# Side-chain recognition between a nanobody and a STAS domain

The target is a STAS domain-containing protein from Actinomycetota.

Target sequence: MGMALVHVTRIGTQVVVRLTGELGDAASAELDRAFDEVRVLASSLVAVDLQDVELVEGAGLDFIARLHACWRVKLLNAPTGLRARLASTG

Starting nanobody (VHH): DVQLQESGGGLVQAGGSLRLSCAASGSLLSFAVVGWWRQAPGKEREFVARIIDGVIVALADSVKGRFTISIDSAENTLALQMNRLKPEDTAVYYCFAVGRRVYWGQGTQVTVSS

The two are predicted to dock like this:
């Protein structure tokens, strides 16, 4: 079971969410905390950095869908195949 | 599971107004975010408006000054008042609510004729 880390940073007018590790149901609390932080910080654009993601499933997919529903989302550094899956979530 | 149902769509002349409503099976104020998206034929979904935590309103630039979003807590409905409608506003409008998951309505058609 991989470790999950979600780090939220505001850079200028956009919010960047860096996802690391396995983002599934075990990471639900960390993902909910991150969503609350994004909700406070974001105005229009949220960038999601996927460089260090190992897996996205369950609560991780729900997290991405929640971001897409609320803000314009840019997916950065996504591994092959994952971008298409995450873009269609929601 | 949460169910959302839109109403109020229809055909209207350019310059006219429509009011959309979205009824929810659970309390709308219990959701972190509620709002509206729209999708025109052959186009990707486009953000229209949202309310965060029942009070923080955001609208797409293309509708600012023409559309208003609100929650009627007594009726437990989310409303989108659309004024000075343009043919470009023609789309299926979808209500959404965000809790631990995203819930979507079935959509209501708005058609603006010139």
């Amino acid at each position: 079971m991989g470790m999950a880390l979600v780090h939220v940073t505001r850079i200028g007018t956009q919010v960047v969410v860096r996802l690391t590790g396995e983002l599934g149901d075990a990471a639900s609390a960390e993902l909910d905390r991150a969503f609350d932080e994004v909700r406070v910080l974001a105005s229009s654009l949220v960038a999601v950095d996927l460089q260090d993601v190992e897996l996205v499933e369950g609560a991780g997919l729900d997290f991405i869908a929640r971001l897409h529903a609320c803000w314009r989302v840019k997916l950065l550094n996504a591994p092959t195949g994952l971008r298409a899956r995450l873009a269609s979530t929601g | 599971d949460v169910q959302l149902q839109e109403s109020g769509g229809g055909l209207v002349q350019a310059g006219g107004s429509l009011r959309l409503s979205c009824a929810a099976s659970g309390s709308l104020l219990s959701f972190a975010v509620v709002g509206w998206w729209r999708q025109a034929p052959g186009k990707e979904r486009e953000f229209v408006a949202r309310i965060i935590d029942g009070v923080i309103v955001a609208l797409a630039d293309s509708v600012k000054g023409r559309f208003t979003i609100s929650i009627d807590s007594a009726e437990n409905t989310l409303a989108l008042q659309m004024n000075r409608l343009k043919p470009e506003d023609t789309a299926v409008y979808y209500c959404f609510a965000v809790g631990r998951r995203v819930y979507w309505g079935q959509g209501t058609q708005v058609t603006v004729s010139s």

The site comprised the target's helical residues D32, F35, R39, D62, A65, R66 and H68 through C70, with loop residues S43, W71 and G90. The nanobody met it through all three CDRs and framework residues W37 and W104. Numbering is sequential along each chain and follows no antibody scheme.

None of these nanobodies was made or assayed, so all structures and binding effects are computed predictions. Each mutant was compared with the baseline, the best design up to that point.

## 1. V102->I

V102->I was expected to reduce affinity sharply. In CDR3, the valine had packed against the target's A65, R66 and A69, but the mutant had no reliable binding pose. Isoleucine adds only one carbon, suggesting little spare room against this helix.

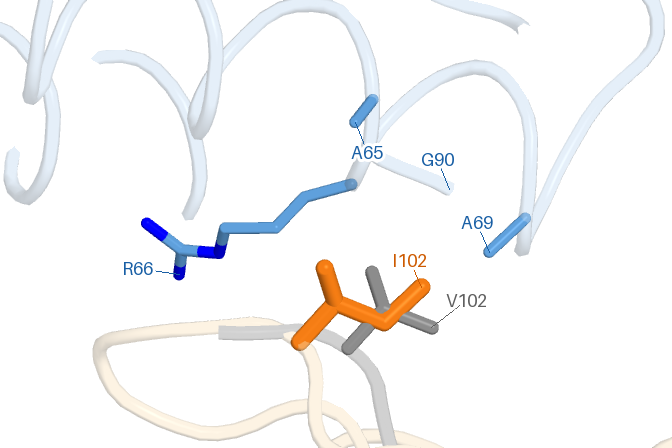
V102->I beside target A65, R66, A69 and G90, with the old side chain gray, the new orange and target residues blue. Throughout, dashed lines are the polar contacts of just the one model drawn; a bond that most other predictions lack is treated as absent in the text.

## 2. R100->Y/R101->K

Predicted affinity rose with R100->Y/R101->K, and this CDR3 pair entered the baseline. R100 had formed a hydrogen bond to target S28 and a salt bridge to target D32, whereas tyrosine only grazed the target's D32, D62 and R66. K101 lay against D62 as arginine had. These contacts did not explain the gain or assign it to either mutation.

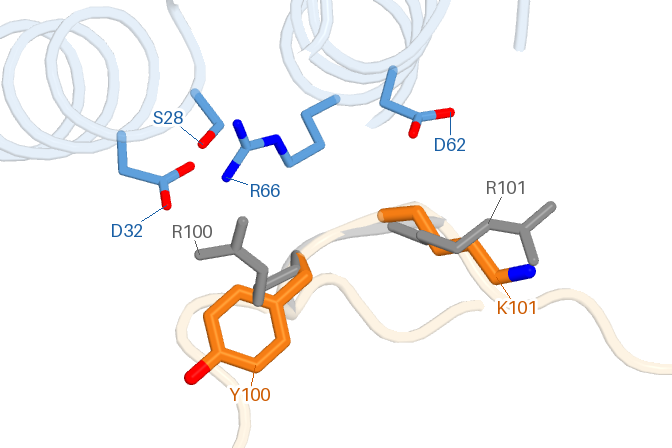
R100->Y/R101->K with target S28, D32, D62 and R66.

## 3. V102->P

V102->P was expected to reduce affinity. Proline still touched target A65 and R66 but left A69 to the binder's W104. Binder R45 also lost a hydrogen bond to the target's G90 backbone, and binder R50 its packing on C70. The ring's constraint on the backbone may have shifted the fit.

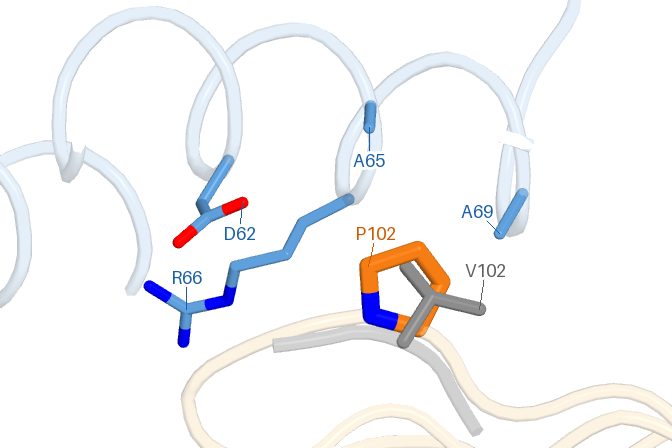
V102->P with target D62, A65, R66 and A69.

## 4. F96->Y/G99->E

A large loss of affinity was predicted for F96->Y/G99->E. In CDR3, F96 had rested on target A69, and the G99 backbone had hydrogen-bonded to target R66. The mutant could not be placed with confidence. Either the added hydroxyl or the new acid could have been responsible.

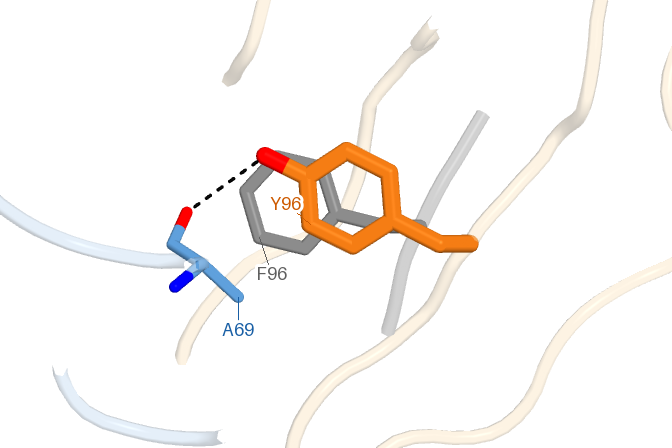
F96->Y with target A69.

## 5. D53->H

D53->H was expected to lower affinity greatly. The CDR2 aspartate had packed against target R39 and formed a salt bridge with it, while histidine gave no dependable pose. Losing the negative charge opposite that arginine was the likely cause.

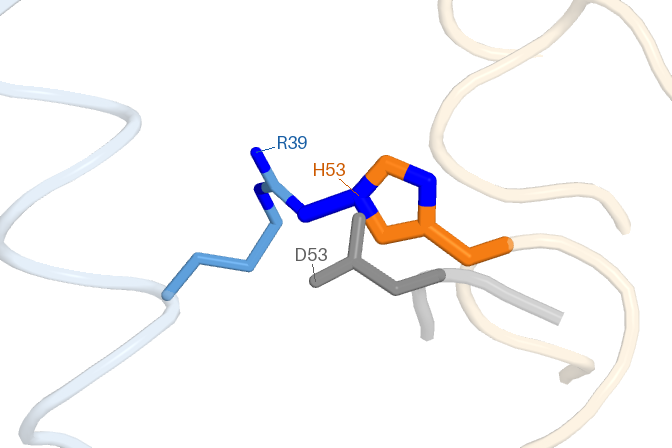
D53->H with target R39.

## 6. A32->P

A32->P was expected to enhance affinity and was carried forward. Both residues packed against target R39, and the mutant lost the hydrogen bond from binder R45 to the target's G90 backbone. Since no contact was gained, proline may have helped by holding CDR1 in a suitable shape.

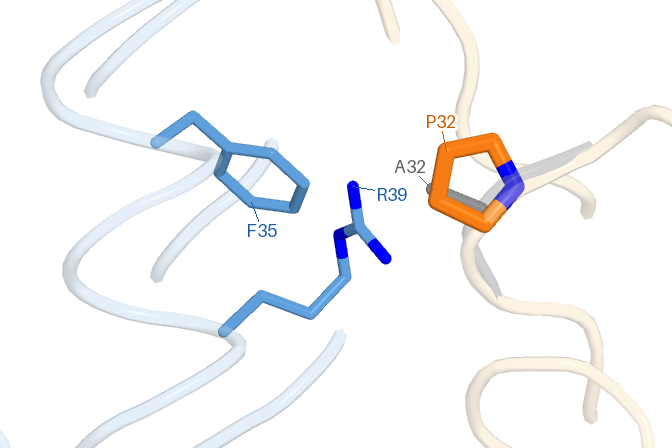
A32->P with target F35 and R39.

## 7. F96->P

With F96->P, predicted affinity fell steeply. Phenylalanine had covered target A69, and no credible pose emerged without it. Proline removes both the aromatic ring and a backbone NH, so it may have disturbed the base of CDR3 as well as the contact.

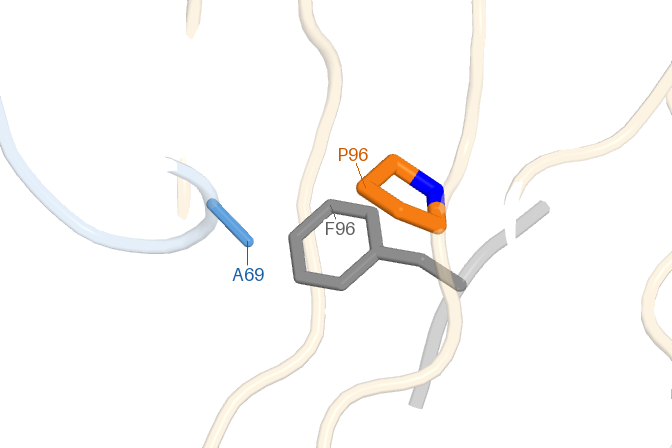
F96->P with target A69.

## 8. Y100->F

Y100->F was expected to leave affinity about the same, and tyrosine stayed. The backbone of binder residue 100, by now hydrogen-bonded to target R66, kept that bond, while phenylalanine added packing on target D32. The hydroxyl appeared dispensable.

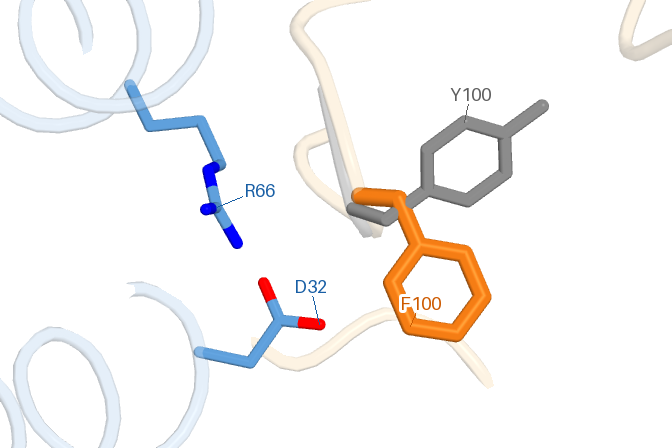
Y100->F with target D32 and R66.

## 9. K101->R

The reversion K101->R made little difference to predicted affinity, so lysine remained. Either basic side chain lay against the target's acidic D62. This suggested that the gain in mutant 2 had come mainly from R100->Y.

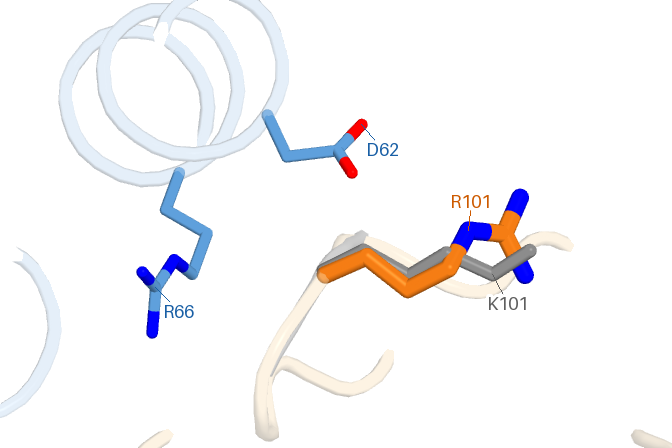
K101->R with target D62 and R66.

## 10. F96->R

F96->R was expected to reduce affinity severely. The packing on target A69 gave way to an uncertain pose. An alanine methyl group offers nothing to compensate a charge, which probably made arginine a poor substitute for the nonpolar ring.

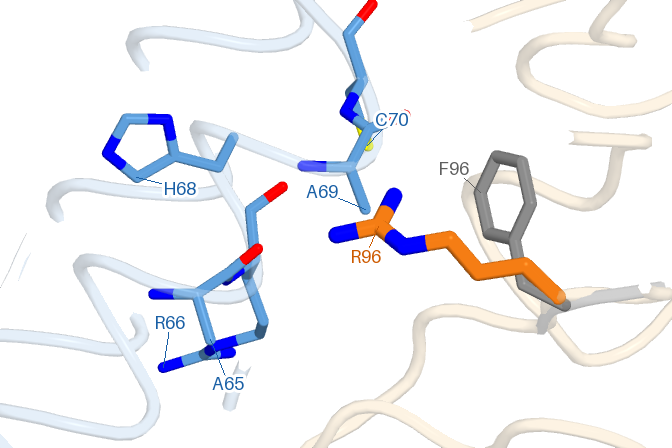
F96->R laid onto the earlier design's pose, with target A65, R66, H68, A69 and C70.

## 11. P32->S

For P32->S, the expected reduction in affinity was large. Serine still touched target R39, and binder R45 even regained its bond to the target's G90 backbone. The contacts therefore did not account for the loss, although a more flexible, more polar CDR1 residue might.

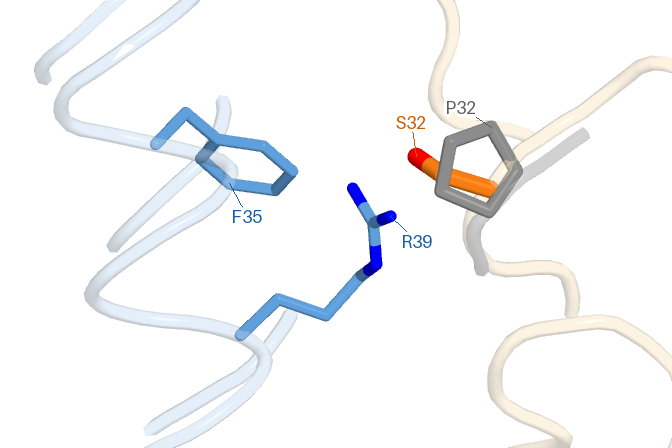
P32->S with target F35 and R39.

## 12. I52->K/Y100->F

I52->K/Y100->F was expected to weaken binding substantially. In CDR2, isoleucine's packing on target R39 was replaced by a hydrogen bond from lysine to the R39 backbone. F100 contacted target D32 and R66 as in mutant 8, where it had been neutral. Lysine was thus the likely cause, trading nonpolar contact for a positive charge beside an arginine.

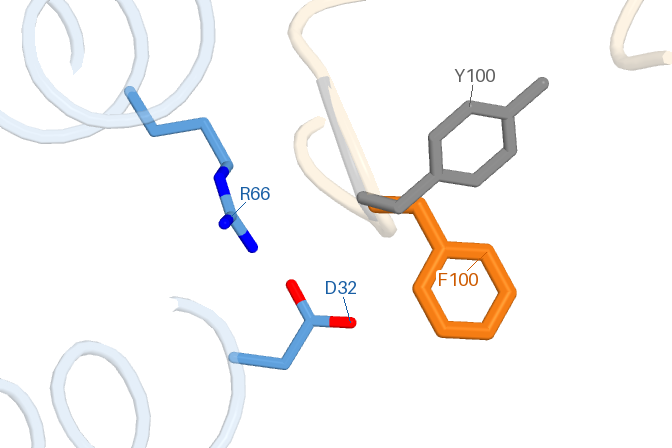
Y100->F with target D32 and R66.

## 13. G99->R

An enhancement of affinity was expected from G99->R, which joined the baseline. Arginine kept glycine's backbone hydrogen bond to target R66, and its side chain made no direct contact. The benefit may have been indirect, perhaps through a less flexible CDR3.

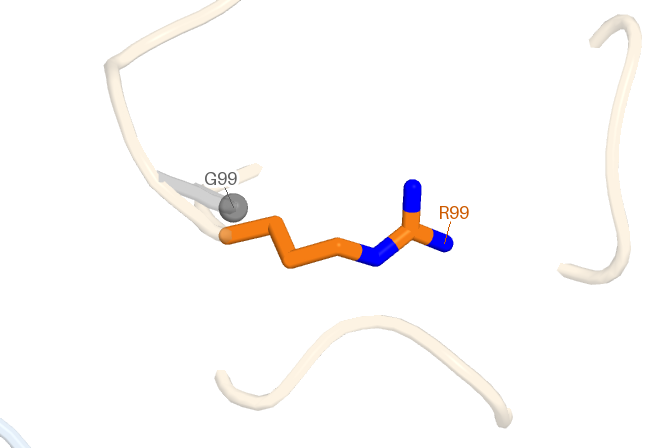
G99->R, with no target residue close enough to be drawn.

## 14. F96->W

F96->W was expected to cost a great deal of affinity. Although tryptophan is also aromatic, the mutant had no convincing pose. The space over target A69 apparently suited phenylalanine's size and shape, and aromatic character alone was insufficient.

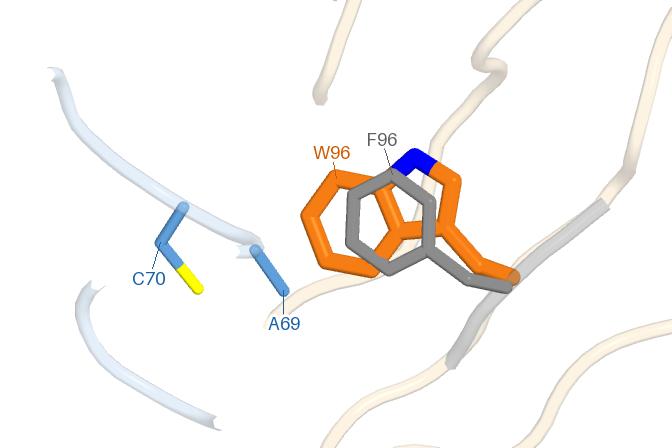
F96->W with target A69 and C70.

## 15. Y100->L

Predicted affinity declined with Y100->L. Leucine kept the backbone bond to target R66 but lost the packing on target D32 that tyrosine made in this baseline. Binder R50 gained contact with target C70 without offsetting the loss. Since phenylalanine had been tolerated, a flat ring seemed to be what mattered.

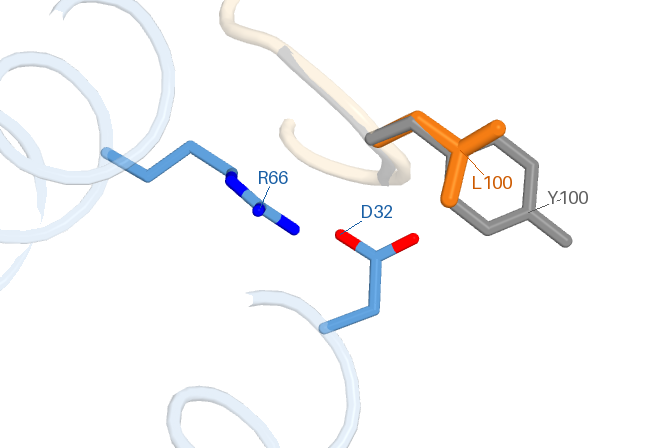
Y100->L with target D32 and R66.

## 16. R50->K/V98->A

R50->K/V98->A was expected to reduce affinity drastically. R50 in CDR2 had hydrogen-bonded to the backbone of target S43 and C70, and V98 in CDR3 had packed on target F35 and R66. No trustworthy pose remained. Lysine lacks arginine's forked hydrogen-bonding group and alanine fills less space, but their effects were not separated.

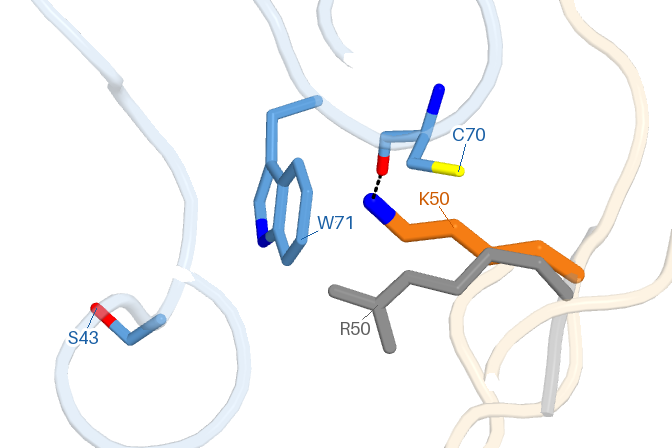
R50->K with target S43, C70 and W71.

## 17. V102->A

No appreciable change in affinity was expected from V102->A, and valine was retained. Of valine's three target partners, alanine kept only A65, and binder I52 lost contact with target W71. However, binder W104 gained packing on A69 and binder F96 on C70. Neighbors apparently compensated for a smaller residue here.

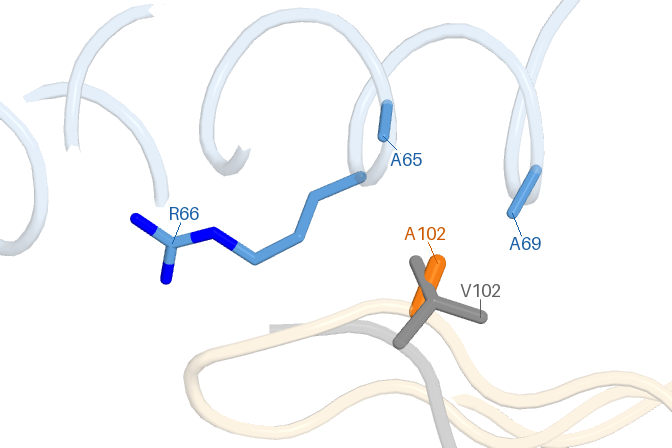
V102->A with target A65, R66 and A69.

## 18. D53->S

D53->S brought a large drop in expected affinity. The salt bridge to target R39 became a hydrogen bond, and added packing of binder R50 on target C70 did not make up for it. As with histidine, the result pointed to a need for negative charge.

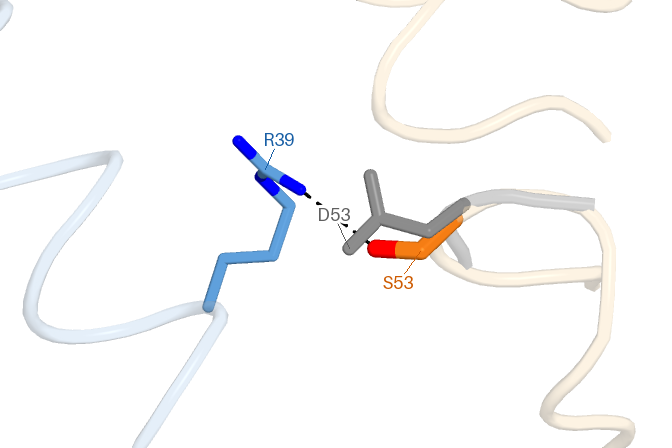
D53->S with target R39.

## What the target wants from a binder

The best design was mutant 13, which carried A32->P/G99->R/R100->Y/R101->K. Its interface was modelled with confidence, and its predicted affinity was far above that of the starting nanobody.

Final sequence: DVQLQESGGGLVQAGGSLRLSCAASGSLLSFPVVGWWRQAPGKEREFVARIIDGVIVALADSVKGRFTISIDSAENTLALQMNRLKPEDTAVYYCFAVRYKVYWGQGTQVTVSS

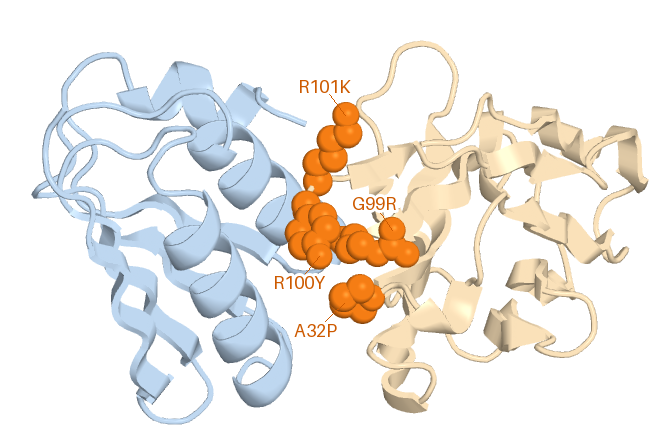
The final complex, with the target pale blue, the binder pale orange and side chains that differ from the start as orange spheres.

Around target R39, the predictions favored three binder residues: an acidic D53, a nonpolar I52 and a rigid P32. Over target A69 they favored F96, since proline, arginine and tryptophan each brought large losses. Binder position 102 did best with valine or alanine, and position 100 with an aromatic ring near target D32. Either lysine or arginine served at 101, beside target D62, and arginine was preferred to glycine at 99.

Binder R50 and V98 also carried the modelled interface, though they were changed only together, while V33 and W37 met target C70 and A69 and were never varied. The predictions argued against removing the charge at binder position 53, adding a positive one at 52, replacing F96, or placing serine at 32, leucine at 100, or isoleucine or proline at 102.